Engineer: The target is a thioesterase domain-containing protein: MSTSSFEQLILQCRQNSDFAPLLESIPYARLIGMRCLQLGEDVIFHLPAARDNIGNPTLPALHGGVIAGFMEHAAMLHLLMFMDMPHLPKIIDFSIDYLRAGHFRDTYAQCQVWRQGRRVTNVAISAWQTTRGEPIATARAHFKVDGA

The starting minibinder is: HRDSVHIRIRRIYDGDPDDVRFFVIQLSLRSVRSLSGDDGDDDEPLLRRIAAHFRRHFGDEDATEEIDGNVMILDIPAKNVTVRIERRR

The two are predicted to dock like this:
């Protein structure tokens, strides 16, 4: 998708208050079944429970790579939704701390932008399954936002 | 007391009544203000606006909304979802 078409898609999603088309345009987000719910200034990303995402069938538990991919894409999507960026963000690094097993349940994530610099933006991500006070994982990502 | 919204989502998976999951969301004050607009004293417009977002998210087929004061129950039987939205002041 060209940059112009992608920017138009974002503007349309903002106008309609519906980002489902944006998520569907991203192959990995579509593959894992990723969704989002925007309530005012709060955006909550949602990974519905899906058997294709199970890593340990005995518990059952979600694949750790799926949790990481979900959180990484949540950070990128958050920037696309809220940041006035002349350029698409490019991920520099991603680090994750797995705190609890991700059971076969709906998983939610929320992002916080800690520092928005001219070239780099730092995003914190927390993922949980029951309450935000008991996350299953936390992560940080840095994005290059200057188009280079 | 601060103006807040507490949301509880109840889901049943695979039609198994014993596989019930819950999720709780508390909206930020900025989100409550943004969603309330100029109708800040009336609970019903805020509750219905939030419910509309959930109907878009989970589906709108056979959805019902029931308001009792500061509480909305949104039920979406086709998806086995119930959303309880409560405004607290």
């Amino acid at each position: 998708m060209s940059t112009s078409s992608f920017e138009q898609l974002i503007l349309q999603c903002r106008q309609n208050s519906d980002f489902a088309p944006l998520l569907e345009s991203i192959p990995y987000a579509r593959l894992i079944g990723m969704r989002c719910l925007q309530l005012g200034e709060d955006v909550i990303f949602h990974l519905p429970a899906a058997r294709d995402n199970i890593g340990n069938p005995t518990l059952p538990a979600l694949h750790g790579g799926v949790i990481a991919g979900f959180m990484e894409h949540a950070a990128m999507l958050h920037l696309l939704m809220f940041m006035d960026m002349p350029h698409l963000p490019k991920i520099i690094d991603f680090s994750i701390d797995y705190l609890r097993a991700g059971h076969f349940r709906d998983t939610y994530a929320q992002c916080q932008v800690w520092r928005q610099g001219r070239r780099v933006t730092n995003v914190a991500i927390s993922a949980w399954q029951t309450t935000r006070g008991e996350p299953i994982a936390t992560a940080r990502a840095h994005f290059k936002v200057d188009g280079a | 007391h601060r103006d807040s919204v507490h949301i509880r989502i109840r889901r049943i998976y695979d039609g198994d009544p014993d596989d019930v999951r819950f999720f709780v969301i508390q909206l930020s004050l900025r989100s409550v203000r943004s969603l309330s607009g100029d109708d800040g004293d009336d609970d019903e417009p805020l509750l219905r606006r939030i419910a509309a977002h959930f109907r878009r998210h989970f589906g709108d087929e056979d959805a019902t909304e029931e308001i009792d004061g500061n509480v909305m129950i949104l039920d979406i039987p086709a998806k086995n979802v119930t959303v309880r939205i409560e405004r607290r002041r």

Analyst: All structures and binding effects discussed here are computed predictions, not measurements.

Engineer: Would you expect H57F, in the binder's second helix, to help it engage the target?

Analyst: No, predicted engagement seems unaffected, so H57 stays. Histidine rests against target R35, L37 and H46, and hydrogen-bonds to H46 and the C36 backbone. Phenylalanine loses those bonds but keeps the packing and a backbone bond to R35. Added packing against C36 may compensate.

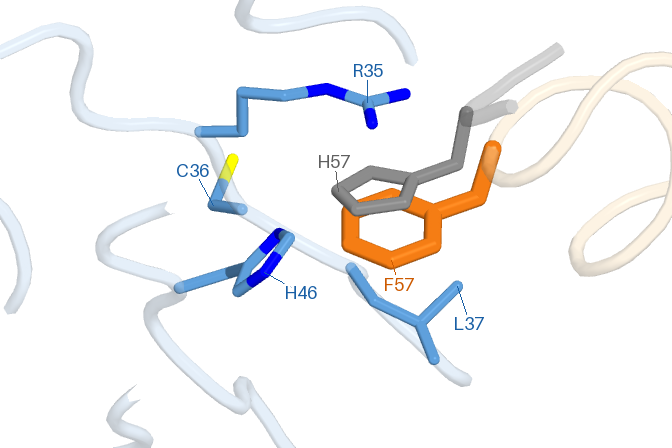
H57F beside target R35, C36, L37 and H46, with the old side chain gray, the new one orange and target residues blue. The close-ups each come from a single predicted structure, whose polar contacts are dashed; some don't hold up in repeat predictions, and the text doesn't count them.

Engineer: Is L35E, in the first helix, expected to increase affinity?

Analyst: No, a decrease is expected. Leucine lies against target L39 and G40, while the glutamate variant has no reliable bound arrangement. A charge probably suits this nonpolar patch poorly.

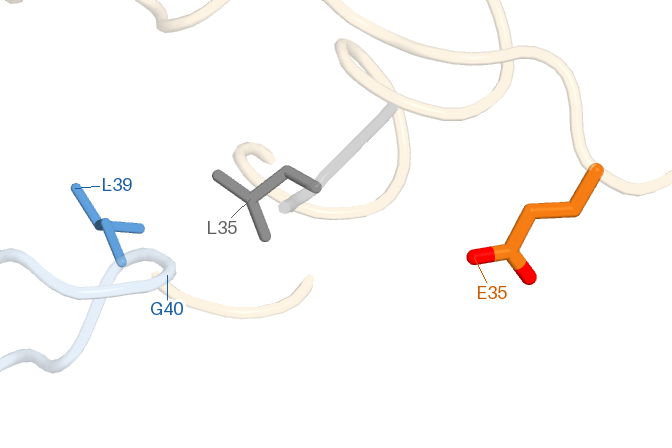
L35E overlaid on the earlier pose, near target L39 and G40.

Engineer: Is R30V, in the same helix, an upgrade over the best design so far?

Analyst: No, it's predicted to be a sideways move, so R30 stays. Both side chains pack against target E41, which may be enough in this design.

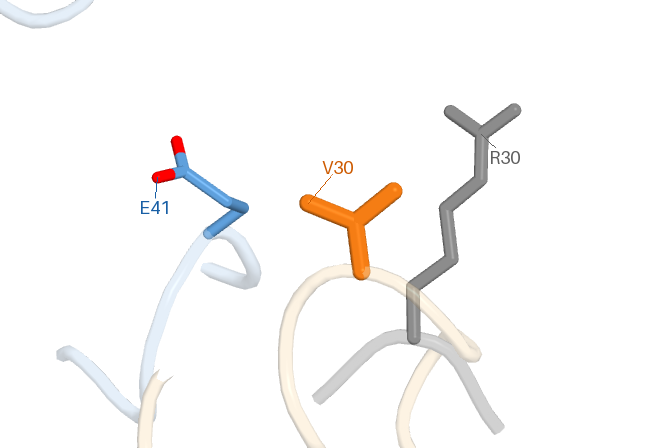
R30V beside target E41.

Engineer: Would you expect V24Y, in the second strand, to help engagement?

Analyst: Yes, it should help greatly, and it carries forward. Valine only grazes target W128 and T130. With tyrosine, the binder's backbone hydrogen-bonds to both, and the residue packs against T131. Binder I9 also gains contact with target Y108. The benefit may come from a better-seated strand.

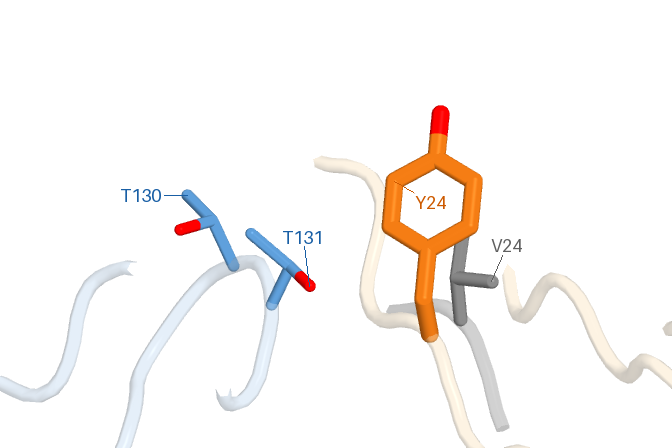
V24Y beside target T130 and T131.

Engineer: Is I9K/S28K, in the first strand and the loop before the first helix, expected to raise affinity?

Analyst: No, a large decrease is expected. Binder I9 had rested on target Y108, and S28 had hydrogen-bonded to target D42. No dependable pose emerges with the lysines. They may be too long for these sites, but this round cannot separate their effects.

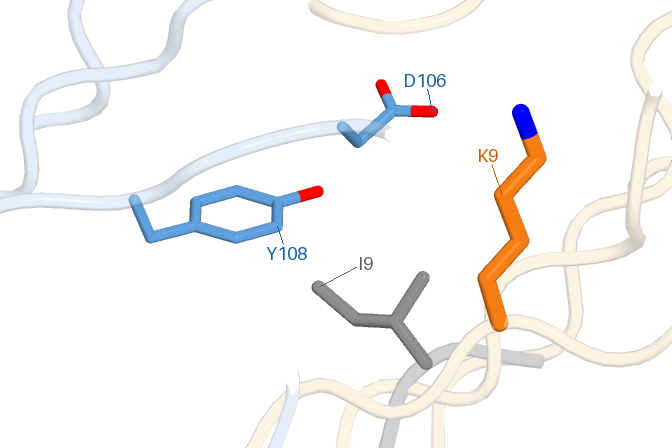
I9K overlaid on the earlier pose, near target D106 and Y108.

Engineer: Is R30N, back in the first helix, an upgrade for binding?

Analyst: No, it's a large predicted downgrade. In the best design so far, R30 now forms a salt bridge with target E41, and asparagine keeps only the packing. That bridge was absent when valine was tolerated, which could explain the difference.

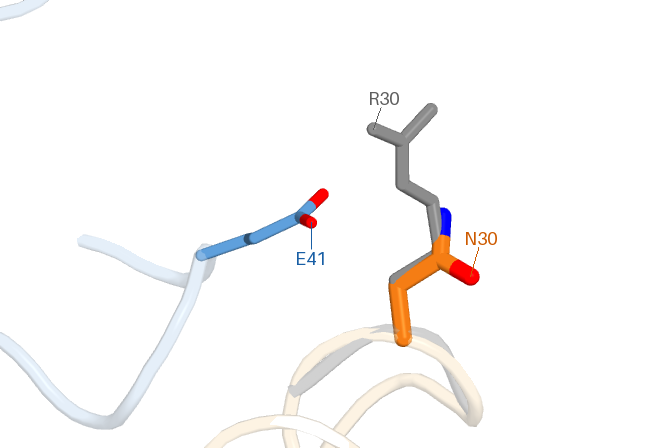
R30N beside target E41.

Engineer: Would you expect S34R, a turn further along, to help the binder engage?

Analyst: No, it should hinder engagement considerably. Serine only brushes target G40, whereas arginine packs there and forms a salt bridge with E41. Binder Y24 loses contact with target T131, but the contacts don't readily explain so large a drop.

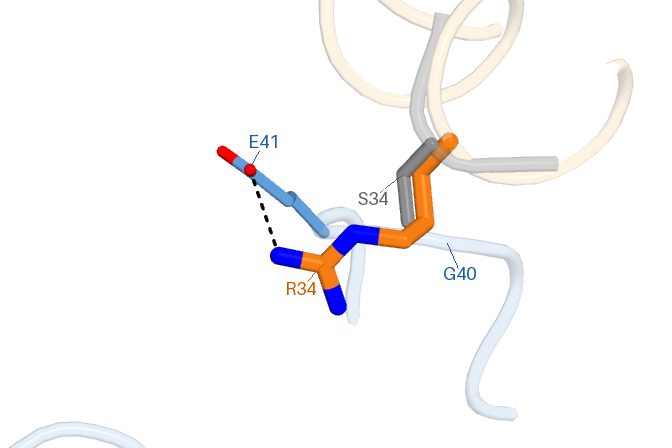
S34R beside target G40 and E41.

Engineer: Is R21Q, in the second strand, expected to increase affinity?

Analyst: No, little change is expected, and it isn't kept. Glutamine replaces a positive charge close to target R105 with a hydrogen bond to it. Binder Y24 again loses target T131, perhaps offsetting the relief from repulsion.

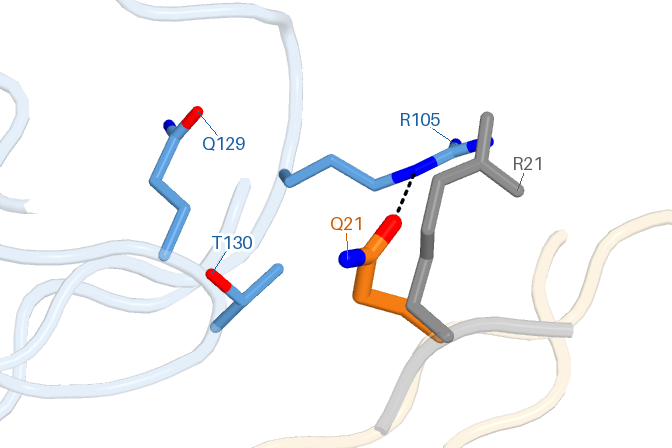
R21Q beside target R105, Q129 and T130.

Engineer: Is Y13H/I25F, in the loop after the first strand and in the second strand, an upgrade?

Analyst: No, it's a steep predicted downgrade. Y13 packs against target R105 and hydrogen-bonds to D106, while histidine contacts F104 instead. F25 keeps isoleucine's contact with target I44 and adds L39. Binder I9 loses target Y108, and binder Y24 loses target W128 and T131. The strands may have shifted, through either substitution or both.

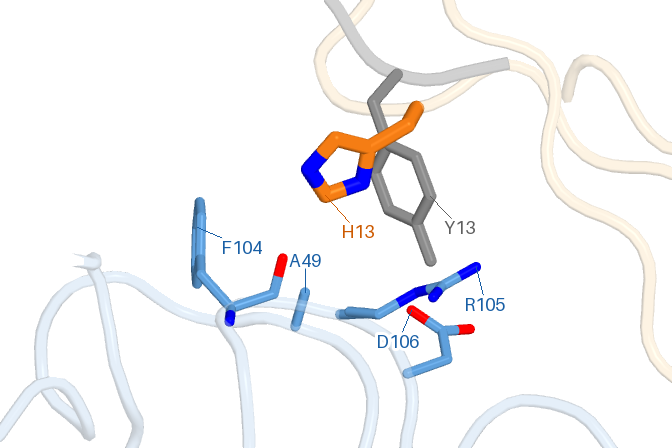
Y13H beside target A49, F104, R105 and D106.

Engineer: Would you expect H53Q, in the second helix, to help?

Analyst: No, it should hinder engagement. Both residues touch target L39, but binder L35 loses its own contact with that leucine. The histidine ring may support the packing around it better than flexible glutamine.

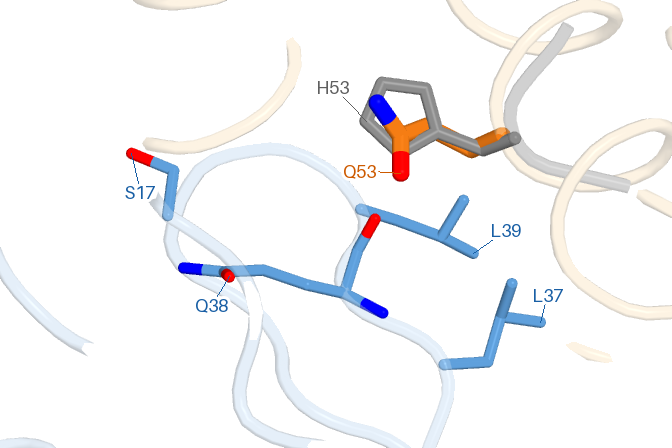
H53Q beside target S17, L37, Q38 and L39.

Engineer: Is R11W/D19E, in the first strand and the following loop, expected to improve affinity?

Analyst: No, a sharp decrease is expected. Binder R11 and D19 had formed salt bridges with target D106 and R105, respectively, and the variant cannot be placed with confidence. Tryptophan removes a charge and glutamate moves one further out, so either could contribute.

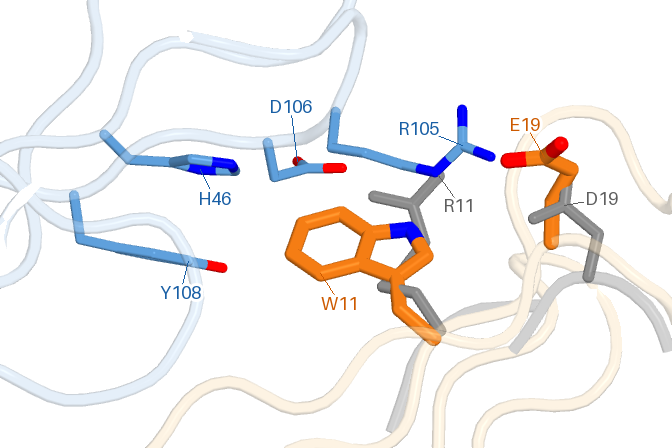
R11W/D19E overlaid on the earlier pose, near target H46, R105, D106 and Y108.

Engineer: Is L27I/S31D, just before and within the first helix, an upgrade over the best design so far?

Analyst: No, it's a major predicted downgrade, with an uncertain binding mode. L27 had leaned on target L39. S31 had hydrogen-bonded to target D42 and the backbones of L39, E41 and D42. Aspartate lacks serine's hydroxyl and brings negative charge beside acidic residues, a plausible cause, though isoleucine's branching could also matter.

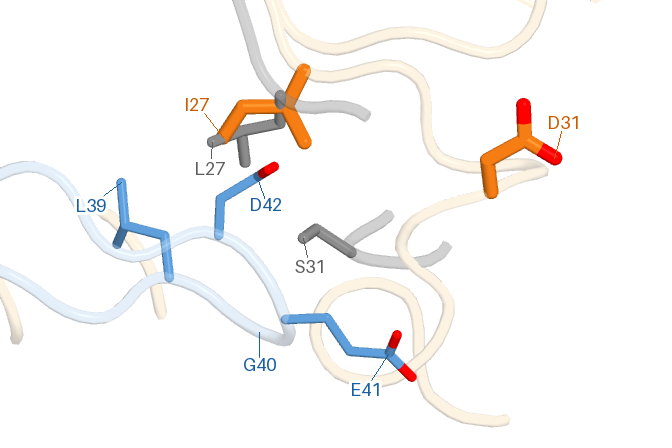
L27I/S31D overlaid on the earlier pose, near target L39, G40, E41 and D42.

Engineer: Would you expect F23T, in the second strand, to help engagement?

Analyst: Yes, it should help, and it joins V24Y in the best design so far. Phenylalanine lies against target D106, Y108 and Q129. Threonine keeps the Y108 contact and hydrogen-bonds to the Q129 backbone, while binder Y24 gains packing against target T130. A small polar residue seems to fit this spot better.

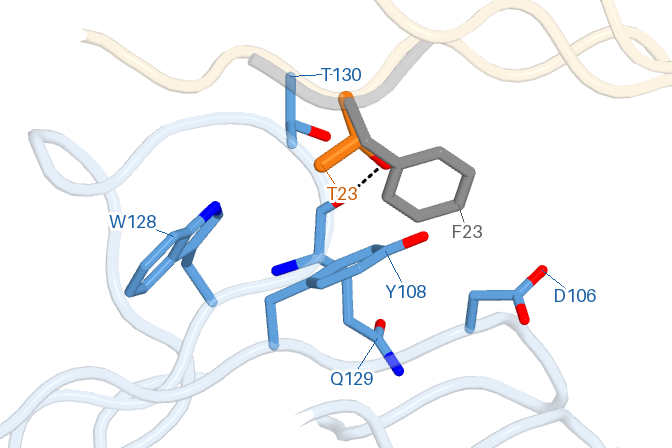
F23T beside target D106, Y108, W128, Q129 and T130.

Engineer: Is R21Q/S34R, pairing those earlier strand and helix substitutions, expected to increase affinity?

Analyst: Yes, an increase is expected, and both are kept. Q21 removes the like charge beside target R105 and hydrogen-bonds to the D106 and Q129 backbones. R34 packs against target G40 and forms a salt bridge with E41, which serine hardly reached. Binder F58 gains contact with target H46, while binder Y13 loses its bond to the target D106 side chain. Neither substitution helped alone before F23T, so the gain may depend on their pairing, on T23, or on both.

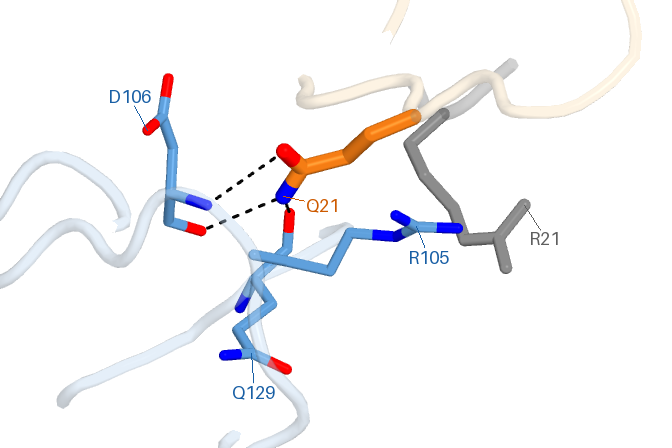
R21Q beside target R105, D106 and Q129.

Engineer: Is D19Q, in the loop before the second strand, an upgrade?

Analyst: No, it's a sideways move in the predictions, so D19 stays. Its salt bridge with target R105 gives way to a glancing contact, suggesting that the bridge contributes little here.

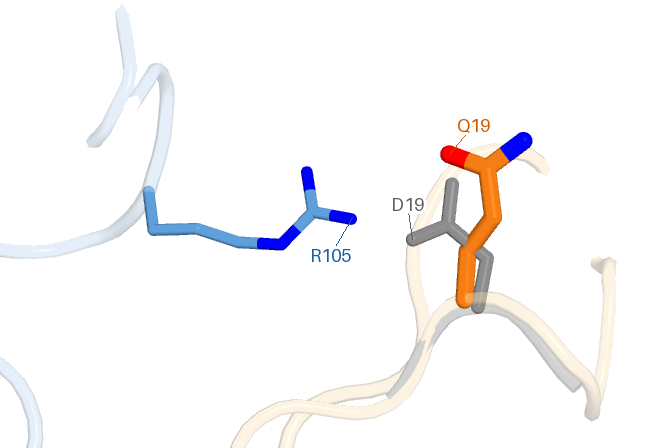
D19Q beside target R105.

Engineer: Would you expect Y24T, in the second strand, to help the binder engage?

Analyst: No, predicted engagement is about the same, so Y24 stays. Threonine retains the backbone bonds to target W128 and T130, and trades packing against T130 for a hydrogen bond to T131. Binder Y13 regains its bond to the target D106 side chain. The aromatic ring therefore seems dispensable while the backbone bonds hold.

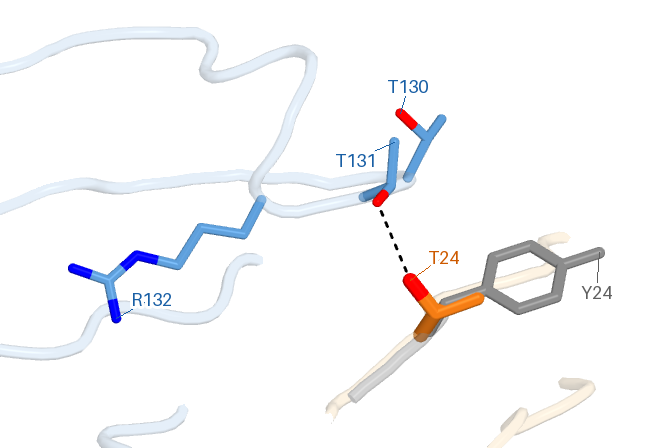
Y24T beside target T130, T131 and R132.

Engineer: Which design comes out best overall?

Analyst: The one carrying R21Q/F23T/V24Y/S34R, which is predicted to bind far better than the start and has a confidently modelled interface: HRDSVHIRIRRIYDGDPDDVQFTYIQLSLRSVRRLSGDDGDDDEPLLRRIAAHFRRHFGDEDATEEIDGNVMILDIPAKNVTVRIERRR

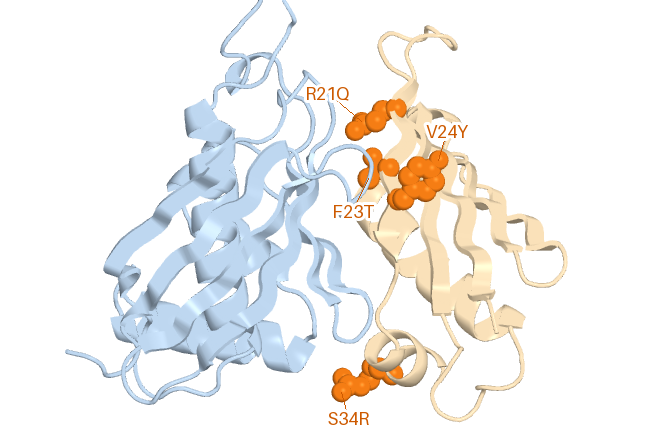
The final complex, with the target pale blue, the binder pale orange and side chains that differ from the start as orange spheres.

Engineer: What does this target want from a binder?

Analyst: The predictions favor a binder strand that hydrogen-bonds along target W128 to T130, with tyrosine or threonine at 24 and threonine at 23. Alongside T23, they favor Q21 together with R34. Nearby, binder I9 covers target Y108, while R11 and Y13 engage target D106.

Around target L37 and L39, they favor nonpolar or ring-shaped side chains, supplied by binder L27, L35, H53, F54 and histidine or phenylalanine at 57. The target's acidic E41 and D42 are met by small hydroxyl groups at binder 28 and 31 and arginines at 30 and 34.

They disfavor glutamate at binder 35, asparagine at 30, glutamine at 53, and R34 without the changes at 21 and 23. I9K/S28K, Y13H/I25F, R11W/D19E and L27I/S31D are also predicted to weaken binding greatly, though those warnings apply to each pair as a whole.